The target is a NusG-like N-terminal domain-containing protein from Enterobacterales. Its binding site combines an exposed strand edge with neighbouring helices and loops.

Target sequence, possibly one domain of the protein: MKGWFLLHHSPKAYKQILAGFDRLSVIHYTPLLTVITKRADSKTSVRINQRPLFPAYLFLYFDPEVVHTTKITQLIGVNEFVKIGGKIRPLPEAIITGLRYLEVAEVDKSDQSVSYSNVPVELLAKLEEINEQSEPVNRMASLISFLDGYVRTAF

Starting minibinder, of 69 residues: QRVLEAKLKDLDAKTAAEKRAAVRPLFRKIYDRASPEDRKRDVNITITFSKNDSGKVDVTLRVEFPDAQ

The two are predicted to dock like this:
């Protein structure tokens, strides 16, 4: 079943594993926290700082029946797929939509609208709560805990 | 045709972090106004940043409940 999966990887191998994903035709997404800092004494010069929202983690979109998970875990720098409820399983698509909603501030343009469809309100509330946590390890732990709970309520 | 909106006018935000910080309280207002039943619904959400006459930014968060019966 085609879907989004959560992957743990070595940060140092990031560019290398992205090349591997591209070769395998696996779509990848790394949510970023963007901090735009205006340079001193300049109205036109800004410093853009981007960091992963979940360091050492990213999301992959693929069909495990077409590209087996072992093809991905064989890539140097890939550690493992994150298990949700004890199993490697696809994430609700709304997670990705909610994460893109969190990134809206990266589009630093006036007079712009951005829309996100079919997102549960409780999911957005949880993602906002996670985003407020200052320590990245706490953000990831909160996300995994939320996903585990989500799977339990889905049966 | 159920829609909830929240607005912040005259925002003097220069950075992405400041703009993102403005969205959070708007979402909180909408969440607090939503019924417990609505909080379990899927929604369409639109964020608008627009420059106003004073040269500052107005932020609108619009939440639509397309599956409302």
């Amino acid at each position: 079943m085609k879907g989004w999966f959560l992957l743990h990887h070595s940060p140092k191998a990031y560019k290398q594993i992205l090349a591997g994903f591209d070769r395998l035709s696996v779509i990848h997404y790394t949510p970023l926290l963007t901090v735009i800092t205006k340079r001193a004494d300049s109205k036109t010069s800004v410093r853009i700082n981007q960091r992963p929202l979940f360091p050492a983690y990213l999301f992959l979109y693929f069909d495990p029946e077409v590209v087996h998970t072992t093809k991905i875990t064989q890539l140097i720098g890939v550690n493992e797929f994150v298990k949700i409820g004890g199993k490697i399983r696809p994430l609700p698509e709304a997670i990705i939509t909610g994460l893109r909603y969190l990134e809206v501030a990266e589009v630093d343009k006036s007079d712009q609208s951005v829309s996100y469809s079919n997102v549960p309100v409780e999911l957005l509330a949880k993602l906002e709560e996670i985003n407020e946590q200052s320590e990245p390890v706490n953000r990831m732990a909160s996300l995994i805990s939320f996903l585990d709970g989500y799977v339990r309520t889905a049966f | 045709q159920r829609v909830l909106e929240a607005k912040l006018k005259d925002l003097d935000a220069k950075t992405a972090a400041e703009k993102r910080a403005a969205v959070r309280p708007l979402f909180r207002k909408i969440y607090d106004r939503a019924s417990p039943e609505d909080r379990k619904r899927d929604v369409n959400i639109t964020i608008t940043f627009s420059k106003n006459d004073s040269g500052k930014v107005d932020v609108t968060l619009r939440v639509e409940f397309p599956d409302a019966q």

The binder's second strand pairs with the target backbone between Gln112 and Val119. Its first helix lies across target Tyr101, Leu102 and the helix running from Val121 to Glu132. All structures and outcomes here are computed predictions, untested by experiment. Each trial mutates the best design so far, called the template, and is compared with it.

## Trial 1: Val43Tyr and Asn44Tyr

With Val43Tyr and Asn44Tyr in the binder's second strand, predicted affinity falls sharply. In the template, Val43 pairs with the backbone of target Asn118 and Val119 and rests against Val121, while Asn44 hydrogen bonds to Asn118. The variant cannot be placed reliably, perhaps because the bulky rings disturb this pairing.

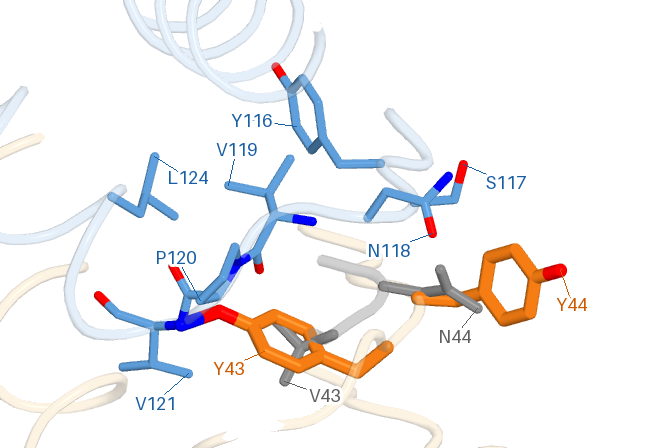
Val43Tyr and Asn44Tyr, with old side chains gray and new ones orange, beside target Asn118, Val119 and Val121 in blue. Here and below, any dashes link polar atoms that lie close in one sampled model; the description keeps to bonds found in a majority of the models.

## Trial 2: Lys19Tyr and Thr46Gly

Lys19Tyr and Thr46Gly together are expected to reduce affinity greatly. Lys19, in the first helix, has no stable target partner, whereas Thr46 hydrogen bonds to target Ser115. Glycine may loosen the strand, but no dependable binding geometry emerges to support this.

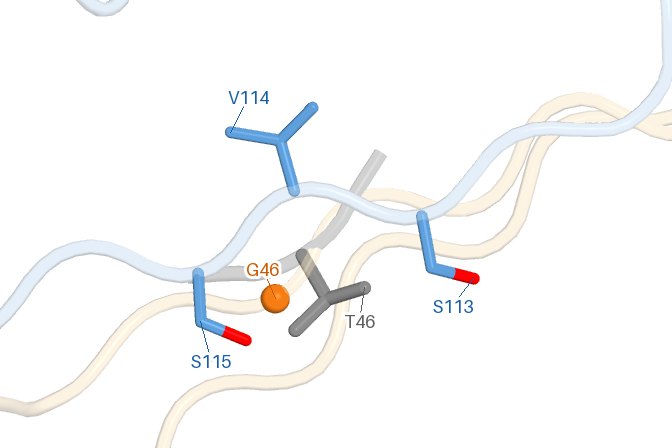
Thr46Gly opposite target Ser113, Val114 and Ser115.

## Trial 3: Ala16Pro

Predicted affinity falls with Ala16Pro, at the start of the first helix. Alanine grazes target Ala105, while proline lies against Glu106. Binder Ile45 also shifts its packing from target Tyr116 to Leu124, suggesting that the rigid proline alters how the binder sits.

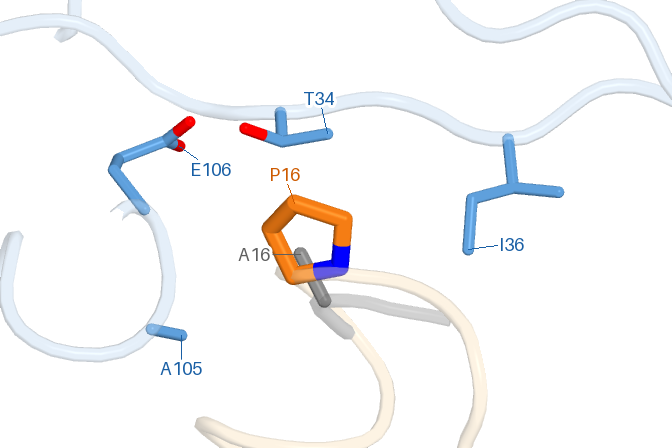
Ala16Pro near target Ala105 and Glu106.

## Trial 4: Phe27Leu and Val43Tyr

Pairing Phe27Leu with Val43Tyr brings a large fall in predicted affinity. Phe27 in the first helix originally covers target Leu124, Ala125 and Glu128, and leucine offers less surface. The new contacts are uncertain. Tyr43 again accompanies a loss, although it is never tested alone.

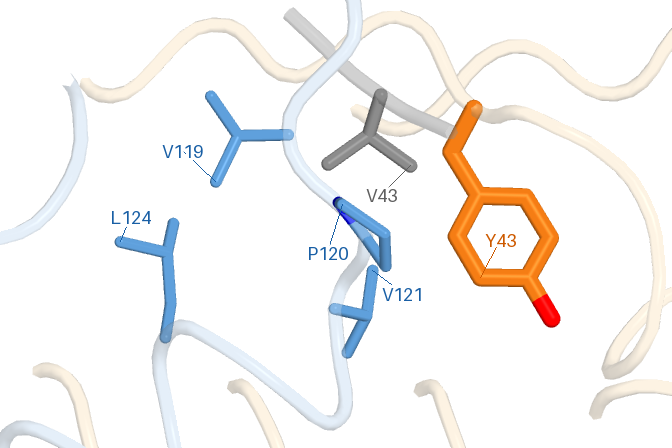
Val43Tyr beside target Val119, Val121 and Leu124.

## Trial 5: Thr15Ile and Ile47Phe

Thr15Ile with Ile47Phe is expected to reduce affinity severely. Loop residue Thr15 only brushes target Ile36, but strand residue Ile47 fits against Tyr101 and Val104. A phenyl ring may suit that space poorly, though the variant has no trustworthy docked position.

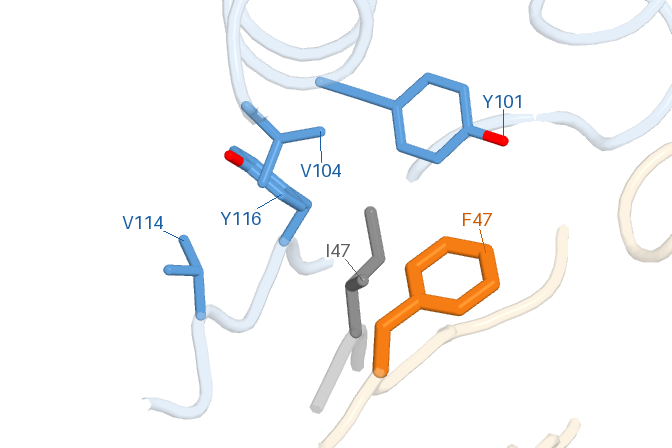
Ile47Phe, overlaid on the template's pose, with target Tyr101, Val104 and Tyr116.

## Trial 6: Lys19Ala

For Lys19Ala alone, predicted affinity falls steeply. Lysine has no persistent target contact, and alanine gains one with target Val107, so the contacts do not explain the loss.

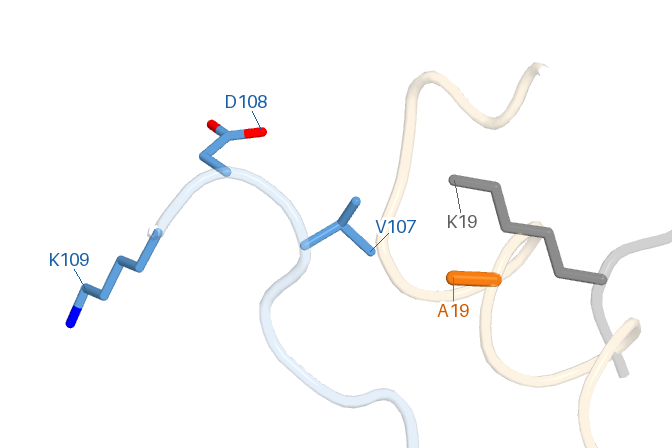
Lys19Ala near target Val107, Asp108 and Lys109.

## Trial 7: Asp42Ser and Ile45Ser

Predicted affinity falls far below the template's with Asp42Ser and Ile45Ser. Loop residue Asp42 normally meets target Asn118 and Pro120, and strand residue Ile45 nestles against Tyr101 and Tyr116. The variant's placement is unresolved, but serine plausibly leaves those rings without a hydrophobic partner.

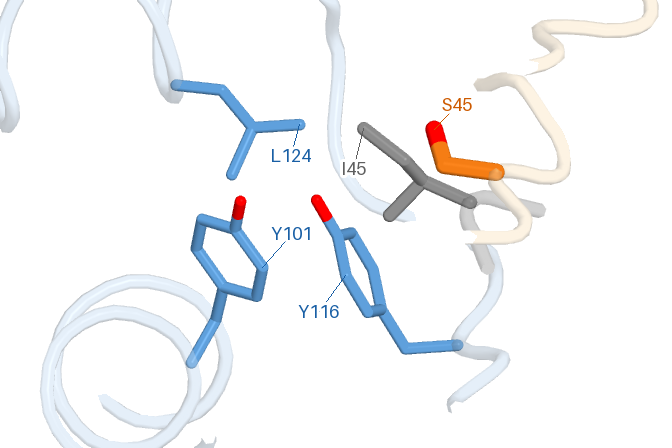
Ile45Ser facing target Tyr101, Tyr116 and Leu124.

## Trial 8: Phe27Met and Arg39Gln

The combination of Phe27Met and Arg39Gln is expected to reduce affinity. Methionine retains target Leu124 and reaches Tyr101, but gives up Ala125 and Glu128. Gln39, in the second helix, keeps the backbone bond to target Glu122 without arginine's packing against Val121. Binder Ile45 also trades its packing against the target tyrosines for Leu124. Any of these changes could contribute.

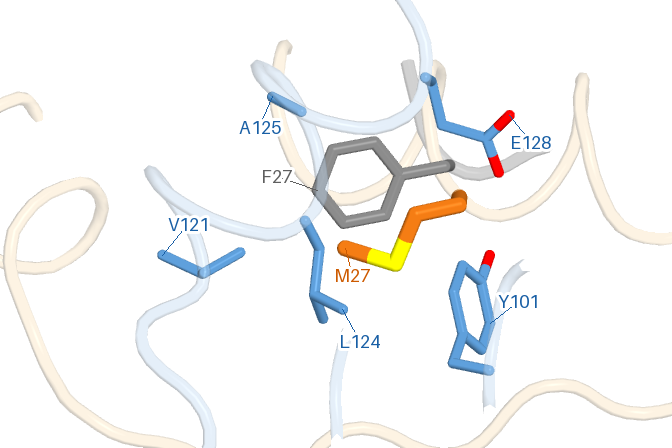
Phe27Met among target Tyr101, Leu124, Ala125 and Glu128.

## Trial 9: Ala16Leu and Arg20Leu

When Ala16Leu and Arg20Leu enter the first helix, predicted affinity falls markedly. Ala16 has little contact to lose, but Arg20 hydrogen bonds to the backbone of target Leu102 and forms a salt bridge with Glu128. Leucine's side chain can do neither, which may explain why no convincing complex results.

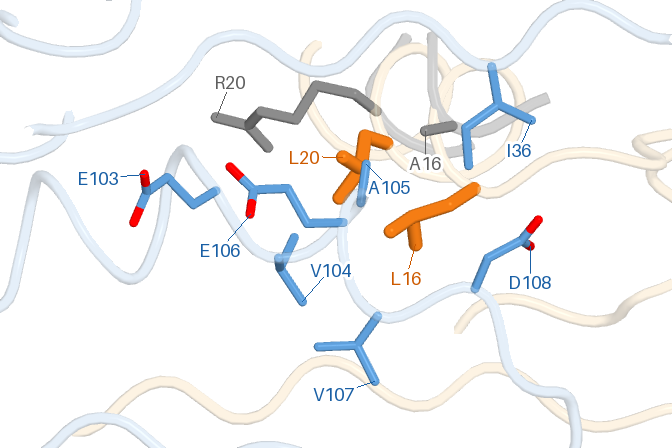
Ala16Leu and Arg20Leu, superposed on the template's pose, near target Val104, Ala105 and Glu106.

## Trial 10: Thr15Asn and Ile45Met

With Thr15Asn and Ile45Met, predicted affinity rises, and this variant replaces the starting design as the template. Asn15 only skims target Ile36 and Ile48. Met45 preserves the contacts with target Tyr101 and Tyr116 and extends to Leu124. This broader hydrophobic packing may outweigh contacts lost elsewhere, with target Val121 and Asp111, but neither mutation is isolated.

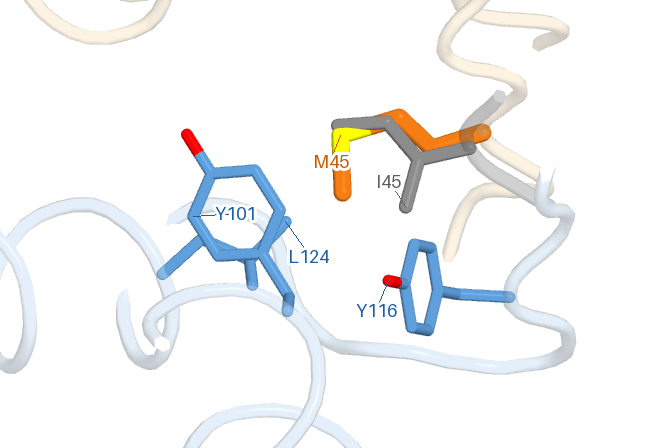
Ile45Met facing target Tyr101, Tyr116 and Leu124.

## Trial 11: Arg39Tyr and Phe49Gln

Adding Arg39Tyr and Phe49Gln is expected to reduce affinity substantially. In the template, Arg39 bonds through its backbone to target Glu122, and strand residue Phe49 lightly touches Val104, Ala105, Asp111 and Gln112. These modest contacts hardly explain the loss, and the variant's own cannot be assigned.

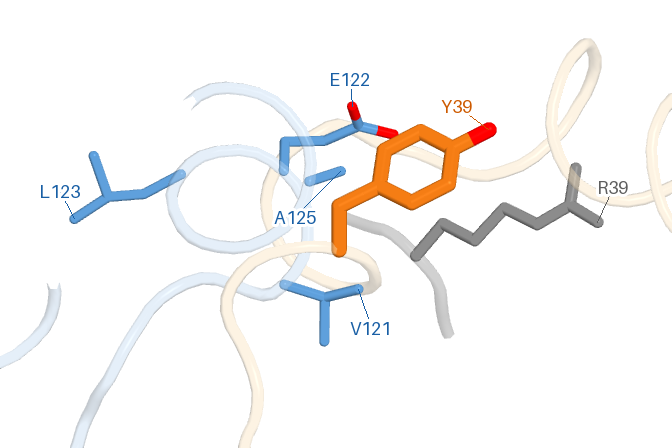
Arg39Tyr, laid onto the template's pose, beside target Val121 and Glu122.

## Trial 12: Val43Ser

Val43Ser is expected to enhance affinity and is carried forward. Serine keeps the strand pairing and exchanges valine's packing against target Val121 for a hydrogen bond to the Val119 backbone. Binder Phe27 and Arg39 now close onto Val121, although Arg41 loses its backbone bond there. A small polar residue may let its neighbours settle more favourably.

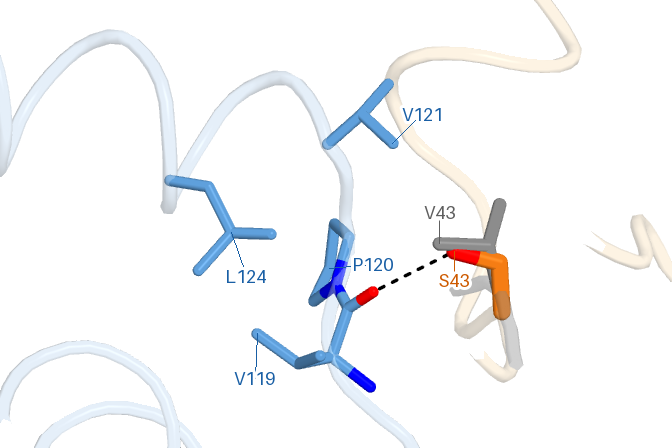
Val43Ser beside target Val119, Pro120 and Val121.

## Trial 13: Arg20Met and Lys40Gly

A steep fall in predicted affinity follows Arg20Met and Lys40Gly. Met20 lies against target Tyr101, Leu102 and Val104 but lacks arginine's hydrogen bond to the Leu102 backbone. Gly40 loses most of lysine's contact with target Glu122 and may destabilise the second helix. Either mutation could be responsible.

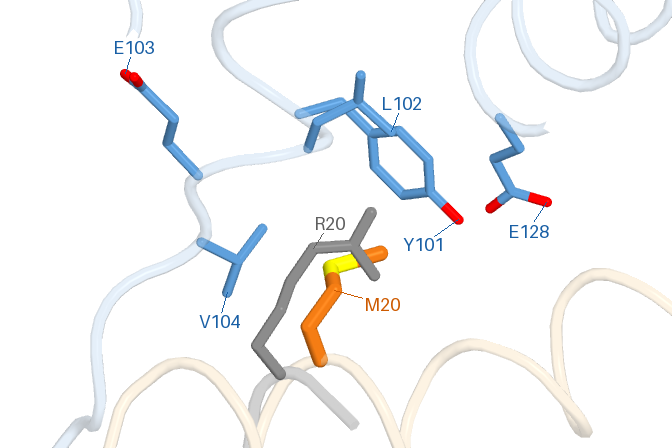
Arg20Met near target Tyr101, Leu102 and Val104.

## Trial 14: Val23Asp and Asp42His

Val23Asp and Asp42His are jointly expected to reduce affinity greatly. Val23 in the first helix ordinarily contacts target Tyr101, and Asp42 contacts Asn118. Burying a carboxylate against the tyrosine is probably costly, though the modelled complex is too uncertain to show it.

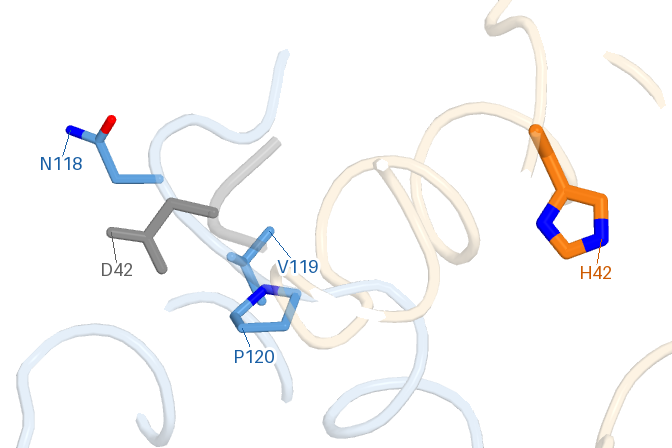
Asp42His, overlaid on the template's pose, with target Asn118, Val119 and Pro120.

## Trial 15: Met45Ile and Thr46Ile

Predicted affinity rises with Met45Ile and Thr46Ile, and both join the template. The restored Ile45 keeps methionine's partners, including target Leu124. Ile46 gives up the hydrogen bond to target Ser115 and makes only glancing contact. Elsewhere, binder Ala17 gains target Val104, and Arg20 gains Tyr101 and Val107, while Ser43 loses its side-chain bond. Isoleucine's preference for strands may help, but the two effects cannot be separated.

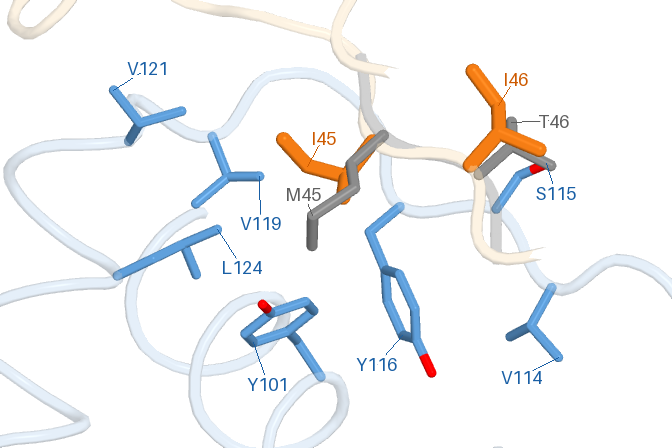
Met45Ile and Thr46Ile with target Tyr101, Ser115, Tyr116 and Leu124.

## Trial 16: Ile47Phe

On its own, Ile47Phe is expected to reduce affinity sharply. The backbone bond to target Val114 survives, but the side chain moves from Tyr101 to Tyr116. Binder Ala16 and Ala17 lose their packing against target Asp108, Ile36 and Val104, suggesting that the larger ring displaces the start of the first helix.

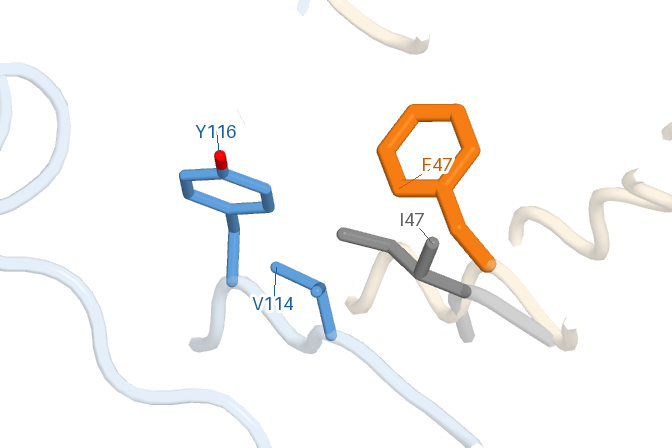
Ile47Phe by target Val114 and Tyr116, with the old binder laid onto the new pose.

## Trial 17: Ile45Thr

Ile45Thr produces a large fall in predicted affinity. Threonine retains the backbone bond to target Tyr116 and the contact with Leu124, but no longer packs against Tyr101 or Tyr116. Those rings appear to need a larger, nonpolar partner.

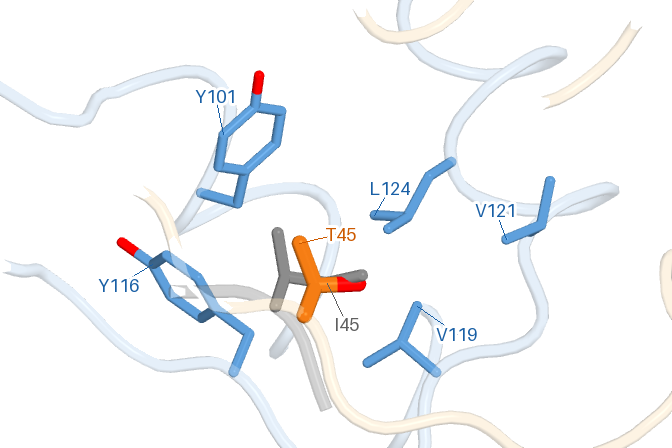
Ile45Thr facing target Tyr101, Tyr116 and Leu124.

## The resulting design

The best design comes from trial 15 and has a much higher predicted affinity than the start. It carries Thr15Asn, Val43Ser and Thr46Ile, with position 45 returned to isoleucine.

Final sequence: QRVLEAKLKDLDAKNAAEKRAAVRPLFRKIYDRASPEDRKRDSNIIITFSKNDSGKVDVTLRVEFPDAQ

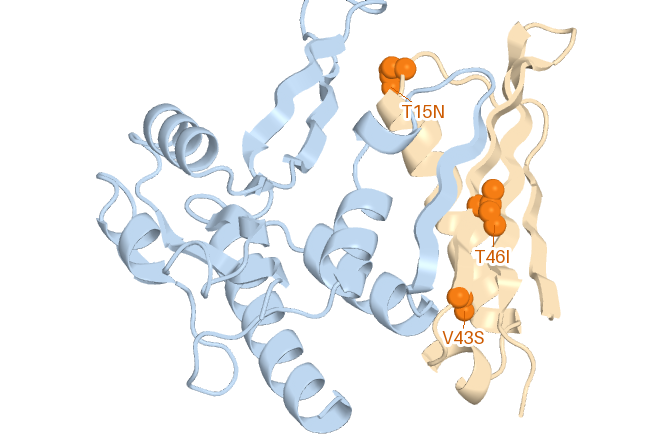
The final complex, with the target pale blue, the binder pale orange and side chains that differ from the start as orange spheres.

The predictions favour a binder that pairs with the target's strand through positions 43, 45, 47 and 49 and covers the adjacent hydrophobic surface. Around target Tyr101, they favour isoleucine or methionine at binder position 45, isoleucine at 47 and valine at 23. Serine is preferred at 43, and lysine at 19 for reasons that remain unclear. Phenylalanine at 27, against target Val121, Leu124 and Ala125, and a hydrogen-bonding arginine at 20 also seem worth keeping, although the evidence for 20, 23 and 27 comes from paired mutations.

The clearest changes to avoid are a small polar residue at 45, phenylalanine at 47, alanine at 19 and proline at 16, with tyrosine at 43 also suspect. Backbone pairing can persist while predicted affinity collapses, so the favoured designs combine it with closely fitting aliphatic side chains against the target's tyrosines.